# Substitutions in a minibinder against a SigE family sigma factor

The target was a SigE family RNA polymerase sigma factor from Actinomycetes.

Target sequence: MHATVYVGPLFVSGPTAWDADQALDQLYAAHWRALVRLGVLLVHDVSLAEEIVQDSFVAVHGRWRRLRDPERALAYLRQTVVNRSRSALRHQGVVERHAAREKPVTVAPGADHEVMADDRRERVLDALRALPGRQREVLALRYYSELSEAEIADALGISRGAVKSHASRGAAALRVTLSDYLEDRS

Starting binder sequence: MSKMDELQERFEELARRAKTDLQLAKIAIINWLFFDGRARADKMSEEEKKEFEKEFEEILDKLEKEL

The predicted pose of the binder on its target:
Amino acid sequence: MHATVYVGPLFVSGPTAWDADQALDQLYAAHWRALVRLGVLLVHDVSLAEEIVQDSFVAVHGRWRRLRDPERALAYLRQTVVNRSRSALRHQGVVERHAAREKPVTVAPGADHEVMADDRRERVLDALRALPGRQREVLALRYYSELSEAEIADALGISRGAVKSHASRGAAALRVTLSDYLEDRS
Amino acid sequence: MSKMDELQERFEELARRAKTDLQLAKIAIINWLFFDGRARADKMSEEEKKEFEKEFEEILDKLEKEL
Repeated sequence: MHATVYVGPLFVSGPTAWDADQALDQLYAAHWRALVRLGVLLVHDVSLAEEIVQDSFVAVHGRWRRLRDPERALAYLRQTVVNRSRSALRHQGVVERHAAREKPVTVAPGADHEVMADDRRERVLDALRALPGRQREVLALRYYSELSEAEIADALGISRGAVKSHASRGAAALRVTLSDYLEDRS
Repeated sequence: MSKMDELQERFEELARRAKTDLQLAKIAIINWLFFDGRARADKMSEEEKKEFEKEFEEILDKLEKEL
């Protein structure tokens, strides 16, 4: 009787809704995990990344008629994940500044200073967090999502030259930060 | 030696083989995701842990072919 907007791999109703819902189920099955990992690279929070990706699939469902093409839908999903990640970080930054103003910040809790392996792990995690947002986005899209420079430029709304510059600067920064980790070999 | 330790050693070998800053950045990004997921391994079921290990093993296989 009714088509629902809810995006889920197992929900199918009616012939017209079947085509859209079936296509979205296939995109979800094929790309959910990769999209969540992209979100984690951008926001460093698995639960937030999952929420962003779920919301992105809802947005694609509402636009399926205009997209009509799995590659266009996937490009739209990536763009939406990036845009929503930026919005989440801006909101999180406002919340963190408000909380810091109301509470004294005496010590950054270092939950992971117990073992040598944890120290190397923390360096790798911190290296990506330390990049400017555009550099982190470019590196994630280029090396995890494996997009071309042209595809990244389209997804971020920047020039191909800026993509190249962000990738080069980001890679150089990661190499500097990770030099000790790479030299710790048996 | 655990499977997680074996996969980490493979990331380190790939890093030794990397010839450009860009190749190294790719390896580092993927290794970052591995560390993030590994930190949550205590919260995974055994099946989830095996799926995580298989996913990163497949990614490592692909990276090793590229180098």

All structures and binding effects described here were computed rather than measured.

Variant 1. E55T replaced a glutamate in the binder's third helix that formed a salt bridge with target Arg37. Predicted binding was reduced, and the starting design remained the baseline. The variant could not be placed reliably on the target, but a short, neutral threonine probably sacrificed a useful charge pairing.

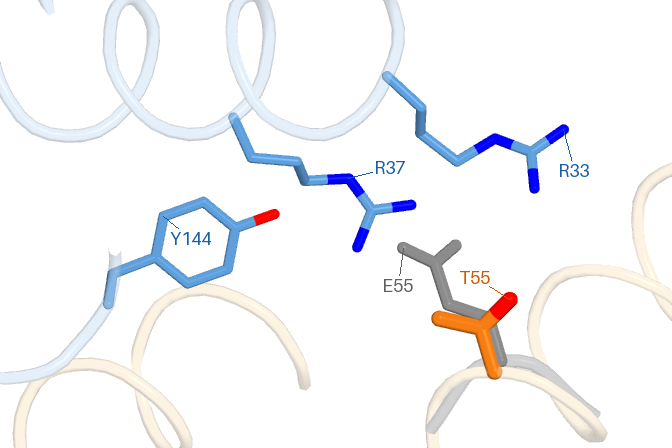
E55T is overlaid on the earlier design's pose near target Arg33, Arg37 and Tyr144, with the old side chain gray, the new one orange and target residues blue. These views use one predicted model apiece and draw its polar contacts as dashes; the text goes by what most predictions agree on, which may be fewer bonds.

Variant 2. W32A removed a second-helix tryptophan that lay against target Val40, Leu41, His44, Leu125 and Leu128. Predicted affinity increased greatly, and this became the baseline. Ala32 only grazed target Leu41, Val124, Leu125 and Leu128. Elsewhere, binder Thr20 gained a backbone hydrogen bond to target Arg175, while binder Arg16, Leu22 and Lys62 lost contacts. Despite its extensive packing, the indole may have been too bulky to let the helix settle.

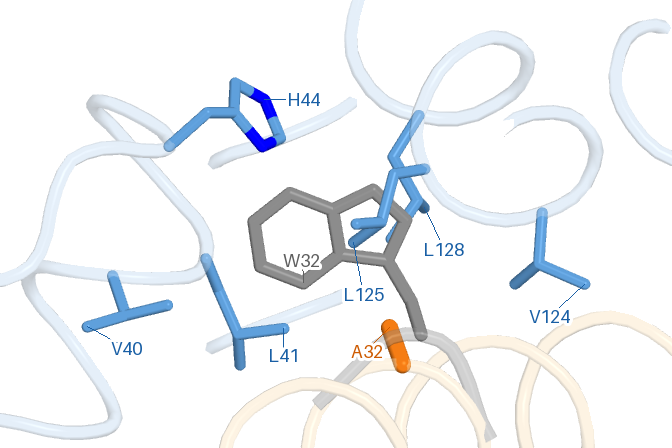
W32A is shown with target Val40, Leu41, His44, Val124, Leu125 and Leu128.

Variant 3. I30Y changed a second-helix isoleucine in marginal contact with target Tyr143 and Tyr144. The variant outperformed the baseline in silico and was carried forward. Tyr30 packed against target Tyr144 and hydrogen-bonded to the backbone of Tyr143, while binder Gln8 gained contact with target Arg121. The longer aromatic side chain probably spanned a gap that isoleucine left open.

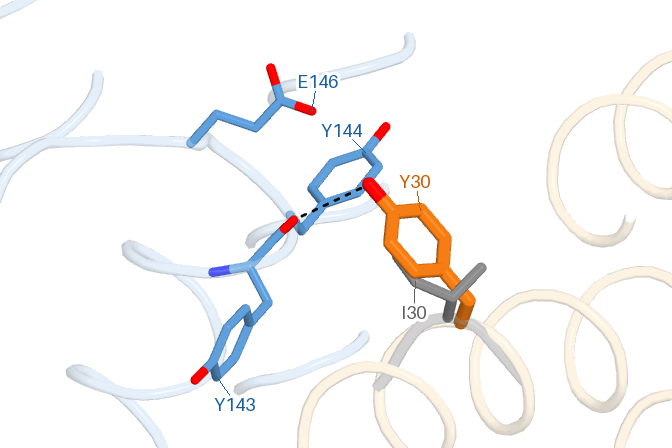
I30Y is shown with target Tyr143, Tyr144 and Glu146.

Variant 4. E12W, A18I and A25L came together. In the binder, first-helix Glu12 had rested on target Tyr181, loop residue Ala18 had brushed Arg175, and second-helix Ala25 had sat against Leu139 and Ala171. Predicted binding was sharply reduced, so none was kept. No dependable pose emerged. Crowding at the already packed position 25 was plausible, but any of the enlargements could have been responsible.

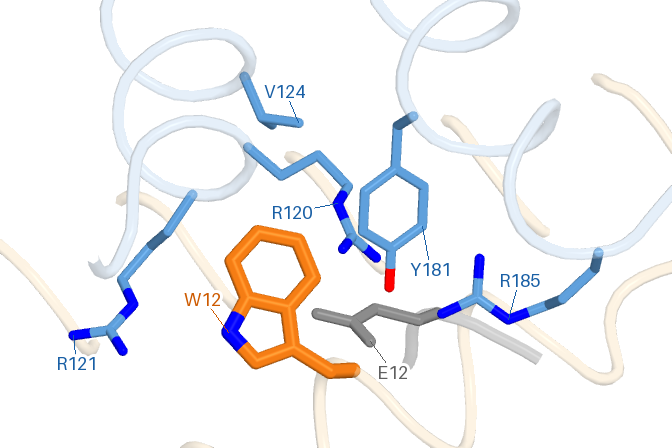
E12W is shown with target Arg120, Arg121 and Tyr181.

Variant 5. D21A, I29V and R38Y all altered the second helix. Asp21 had formed a salt bridge with target Arg175 and touched Ala171 and Ala172; Ile29 had contacted target Leu41, Leu128 and Leu139; Arg38 had lain near the like-charged target Arg121. The combination underperformed in silico and was dropped. Ala21 lost the salt bridge, Val29 no longer reached target Leu128, and Tyr38 found no stable partner. Lost charge pairing and hydrophobic packing may have outweighed any relief from repulsion.

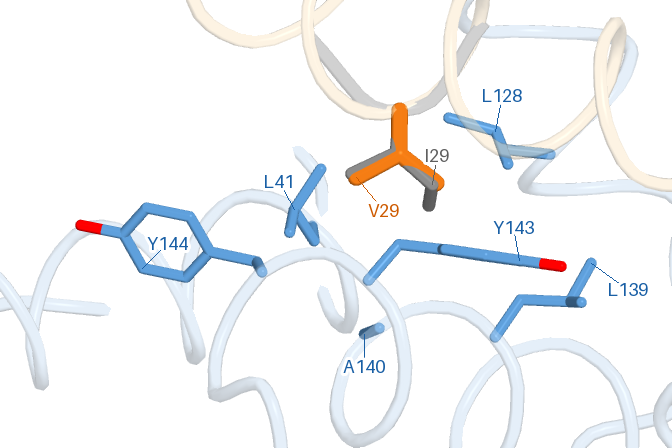
I29V is shown with target Leu41, Leu128 and Leu139.

Variant 6. Q8K, D21W and L22V spanned the first two helices. Gln8 had touched target Arg121 and hydrogen-bonded to Tyr181, Asp21 had paired with target Arg175, and Leu22 had contacted target Ala167 and Ala171. Predicted affinity decreased steeply, and the baseline stood. The binder shifted, leaving Lys8 without a steady partner, Trp21 against target Arg175 and Leu182, and Val22 against target Tyr143. Losing the polar links of binder Gln8, Thr20 and Asp21 probably contributed, though no substitution was isolated.

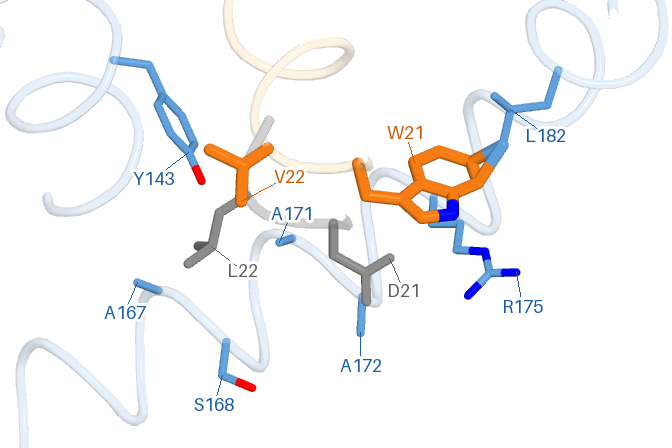
D21W and L22V are shown with target Tyr143, Ala171, Arg175 and Leu182.

Variant 7. E55D shortened the third-helix acid that paired with target Arg37. Predicted binding was reduced, so glutamate stayed. Asp55 formed salt bridges with both target Arg33 and Arg37, so its own contacts did not explain the result. The shorter reach may have tugged the binder out of position, since binder Asp5 lost its bridge to target Arg121.

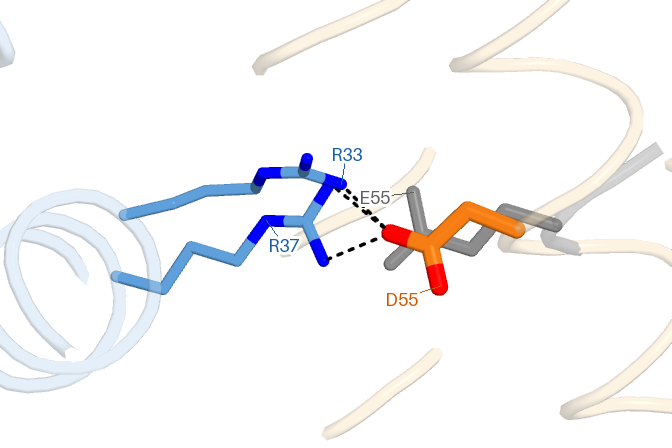
E55D is shown with target Arg33 and Arg37.

Variant 8. D5E, K26I and K62R changed one position in each helix. Asp5 had formed a salt bridge with target Arg121, Lys26 had leaned on target Tyr143, and Lys62 had skimmed target Glu146. This variant underperformed by a wide margin in silico and was set aside. Ile26 still met Tyr143, but neither Glu5 nor Arg62 held a contact, and binder Leu22 and Ile29 lost packing. The second helix may have seated less well, for reasons not traceable to a single substitution.

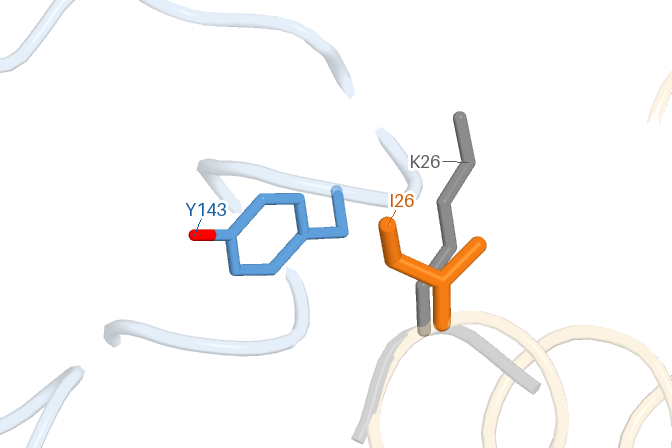
K26I is shown with target Tyr143.

Variant 9. F35N replaced a second-helix phenylalanine lying against target Arg121, Glu122 and Leu125. Predicted binding was essentially unchanged, and the substitution was not retained. Asn35 stayed against Arg121 and hydrogen-bonded to its backbone, perhaps offsetting the lost aromatic packing.

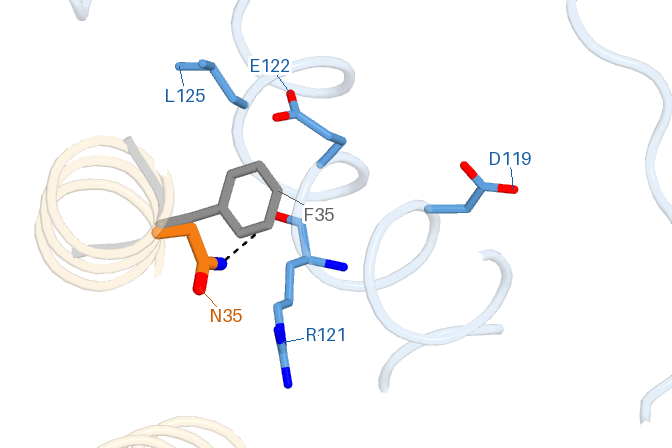
F35N is shown with target Arg121, Glu122 and Leu125.

Variant 10. L22A, F35L and D36T were combined along the second helix. Leu22 had touched target Ala167 and Ala171; Phe35 had met target Arg121, Glu122 and Leu125; Asp36 had rested on target Val40. Predicted binding was improved, and all three entered the baseline. Ala22 made only glancing contacts, Leu35 retained Arg121 and Leu125, and Thr36 remained on Val40. Binder Ala25 gained packing against target Tyr143, while binder Tyr30 lost its hydrogen bond. Threonine plausibly suited a hydrophobic valine better than charged aspartate did, but the gain could be assigned only to the set.

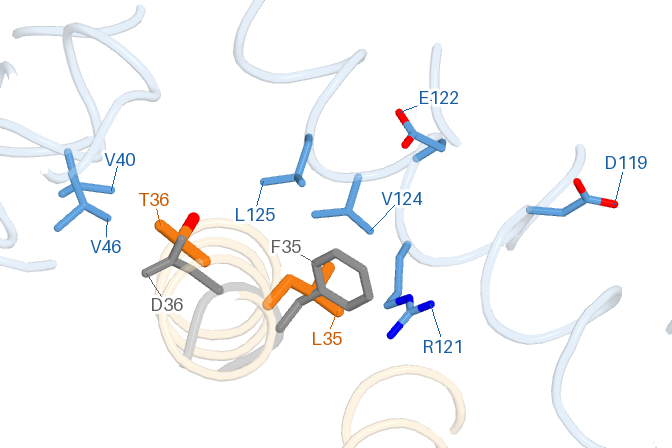
F35L and D36T are shown with target Val40, Arg121 and Leu125.

Variant 11. L33D put an acid in place of a second-helix leucine that contacted target Arg37, Leu41 and Tyr144. Predicted affinity held about level, and leucine was kept. Asp33 formed a salt bridge with Arg37 and still touched Tyr144, but target Leu41 lost its packing with binder positions 33 and 29. Electrostatic gain apparently balanced hydrophobic loss.

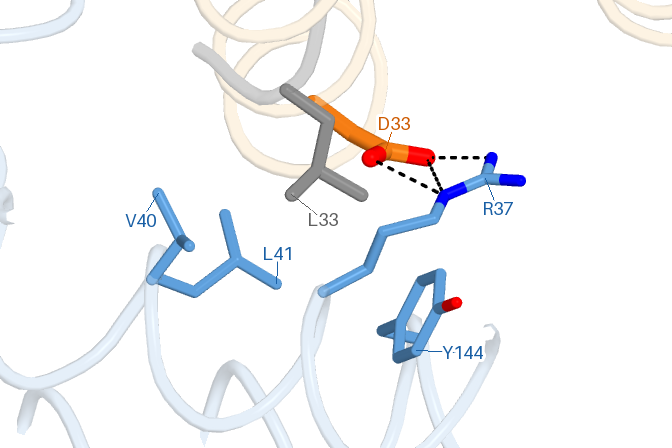
L33D is shown with target Arg37, Val40, Leu41 and Tyr144.

Variant 12. D5E in the first helix accompanied A22S and L35N in the second. Asp5 by then had no steady partner, Ala22 had grazed target Tyr143 and Ala171, and Leu35 had contacted target Arg121 and Leu125. The variant roughly matched the baseline in silico and did not replace it. Glu5 remained unengaged, Ser22 hydrogen-bonded to Tyr143, and Asn35 kept only Arg121. The new bond may have compensated for the lost packing.

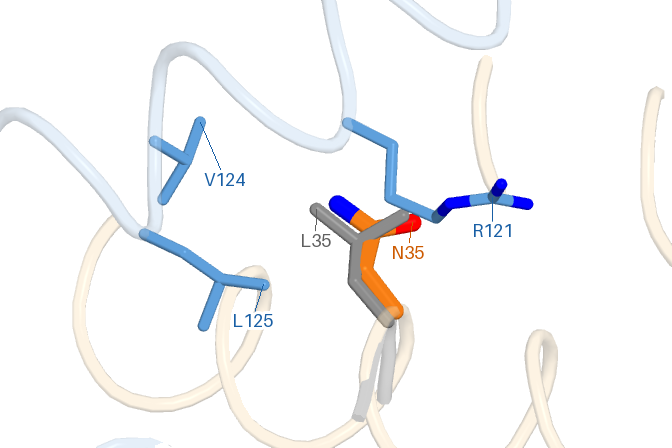
L35N is shown with target Arg121, Val124 and Leu125.

Variant 13. M1S changed the binder's N-terminal residue, which had no lasting contact with the target. With predicted binding about unchanged, methionine stayed. Ser1 was equally unengaged, consistent with a position outside the interface.

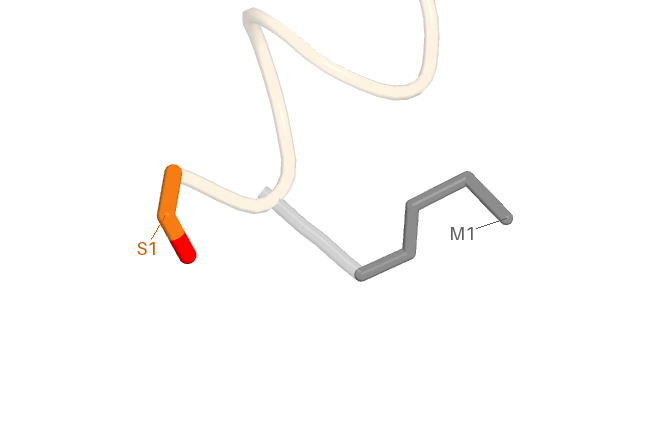
M1S is shown with the old binder overlaid on the new pose and no target residue close enough to draw.

Variant 14. D5N, Y30W and K62H altered each helix in turn. Asp5 had lacked a stable contact, Tyr30 had lain against target Tyr144, and Lys62 had brushed target Glu146. Predicted affinity scarcely moved, and the baseline was retained. Asn5 hydrogen-bonded to target Arg121, Trp30 still met Tyr144, and His62 found no partner. Tryptophan seemed able to fill tyrosine's packing role, although the contacts did not explain why the added bond brought no net gain.

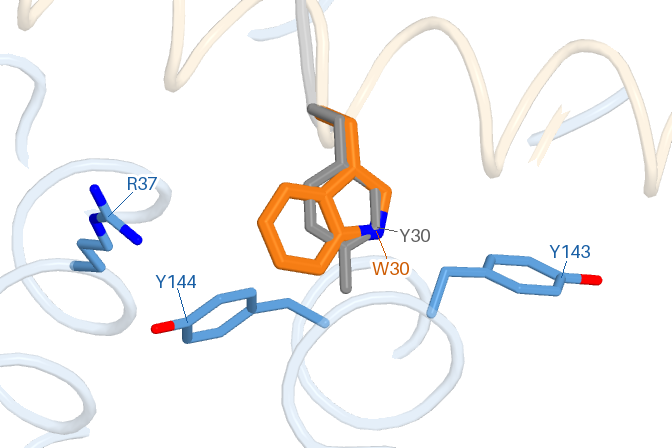
Y30W is shown with target Arg37, Tyr143 and Tyr144.

Variant 15. T36S removed a methyl group from the second-helix threonine resting on target Val40. Predicted binding was effectively unchanged, and threonine remained. Ser36 only skimmed target Val40, Val46 and Leu125, suggesting that close packing here mattered little.

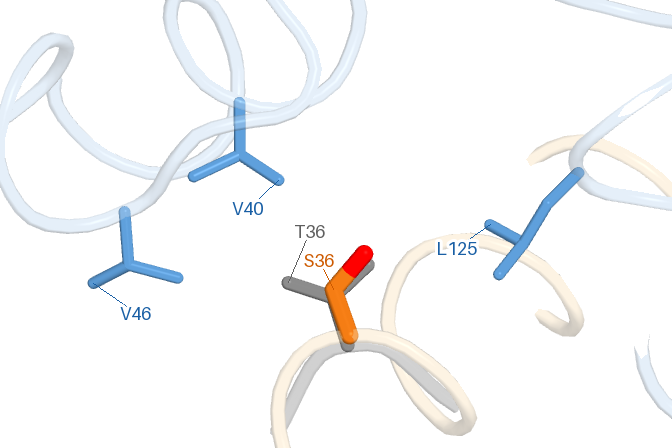
T36S is shown with target Val40, Val46 and Leu125.

The best design overall was variant 10, carrying L22A, I30Y, W32A, F35L and D36T. It far outperformed the starting design in silico, and its interface was modelled with confidence.

Final binder sequence: MSKMDELQERFEELARRAKTDAQLAKIAIYNALFLTGRARADKMSEEEKKEFEKEFEEILDKLEKEL

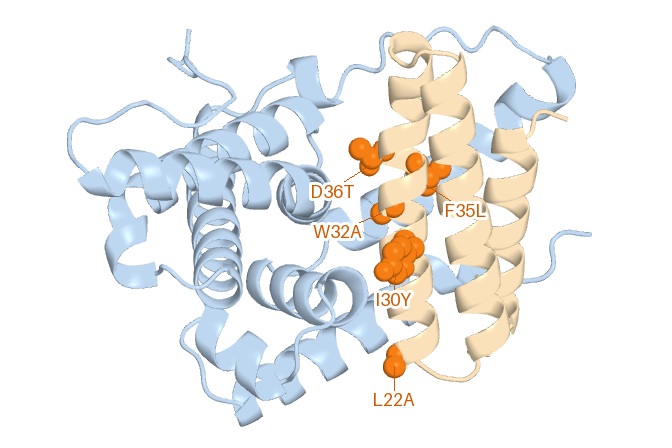
The whole final complex is shown with the target pale blue, the binder pale orange and side chains that differ from the start as orange spheres.

Against this target, the predictions favored a closely seated second helix. The clearest preferences were for a small alanine at binder position 32, facing target Leu41, Leu125 and Leu128, and an aromatic ring at position 30, against target Tyr144. Binder Ala25 and Ile29 supplied hydrophobic packing, and Lys26 lay on target Tyr143. Acids met the target's arginines, with binder Glu12 at Arg120, Asp21 at Arg175, and Glu55 at Arg33 and Arg37. Of these acids, only Glu55 was tested alone, and it was preferred to both threonine and aspartate.

Other binder positions were more forgiving: 33 accepted leucine or aspartate, 35 a hydrophobic residue or asparagine, and 22 and 36 small neutral side chains. The predictions argued against tryptophan at 32 and a shorter residue at 55. Less certainly, because the substitutions came in groups, they also disfavored added bulk at 12, 18 or 25, removal of the acid at 21, trimming Ile29, and replacing Gln8 or Lys26.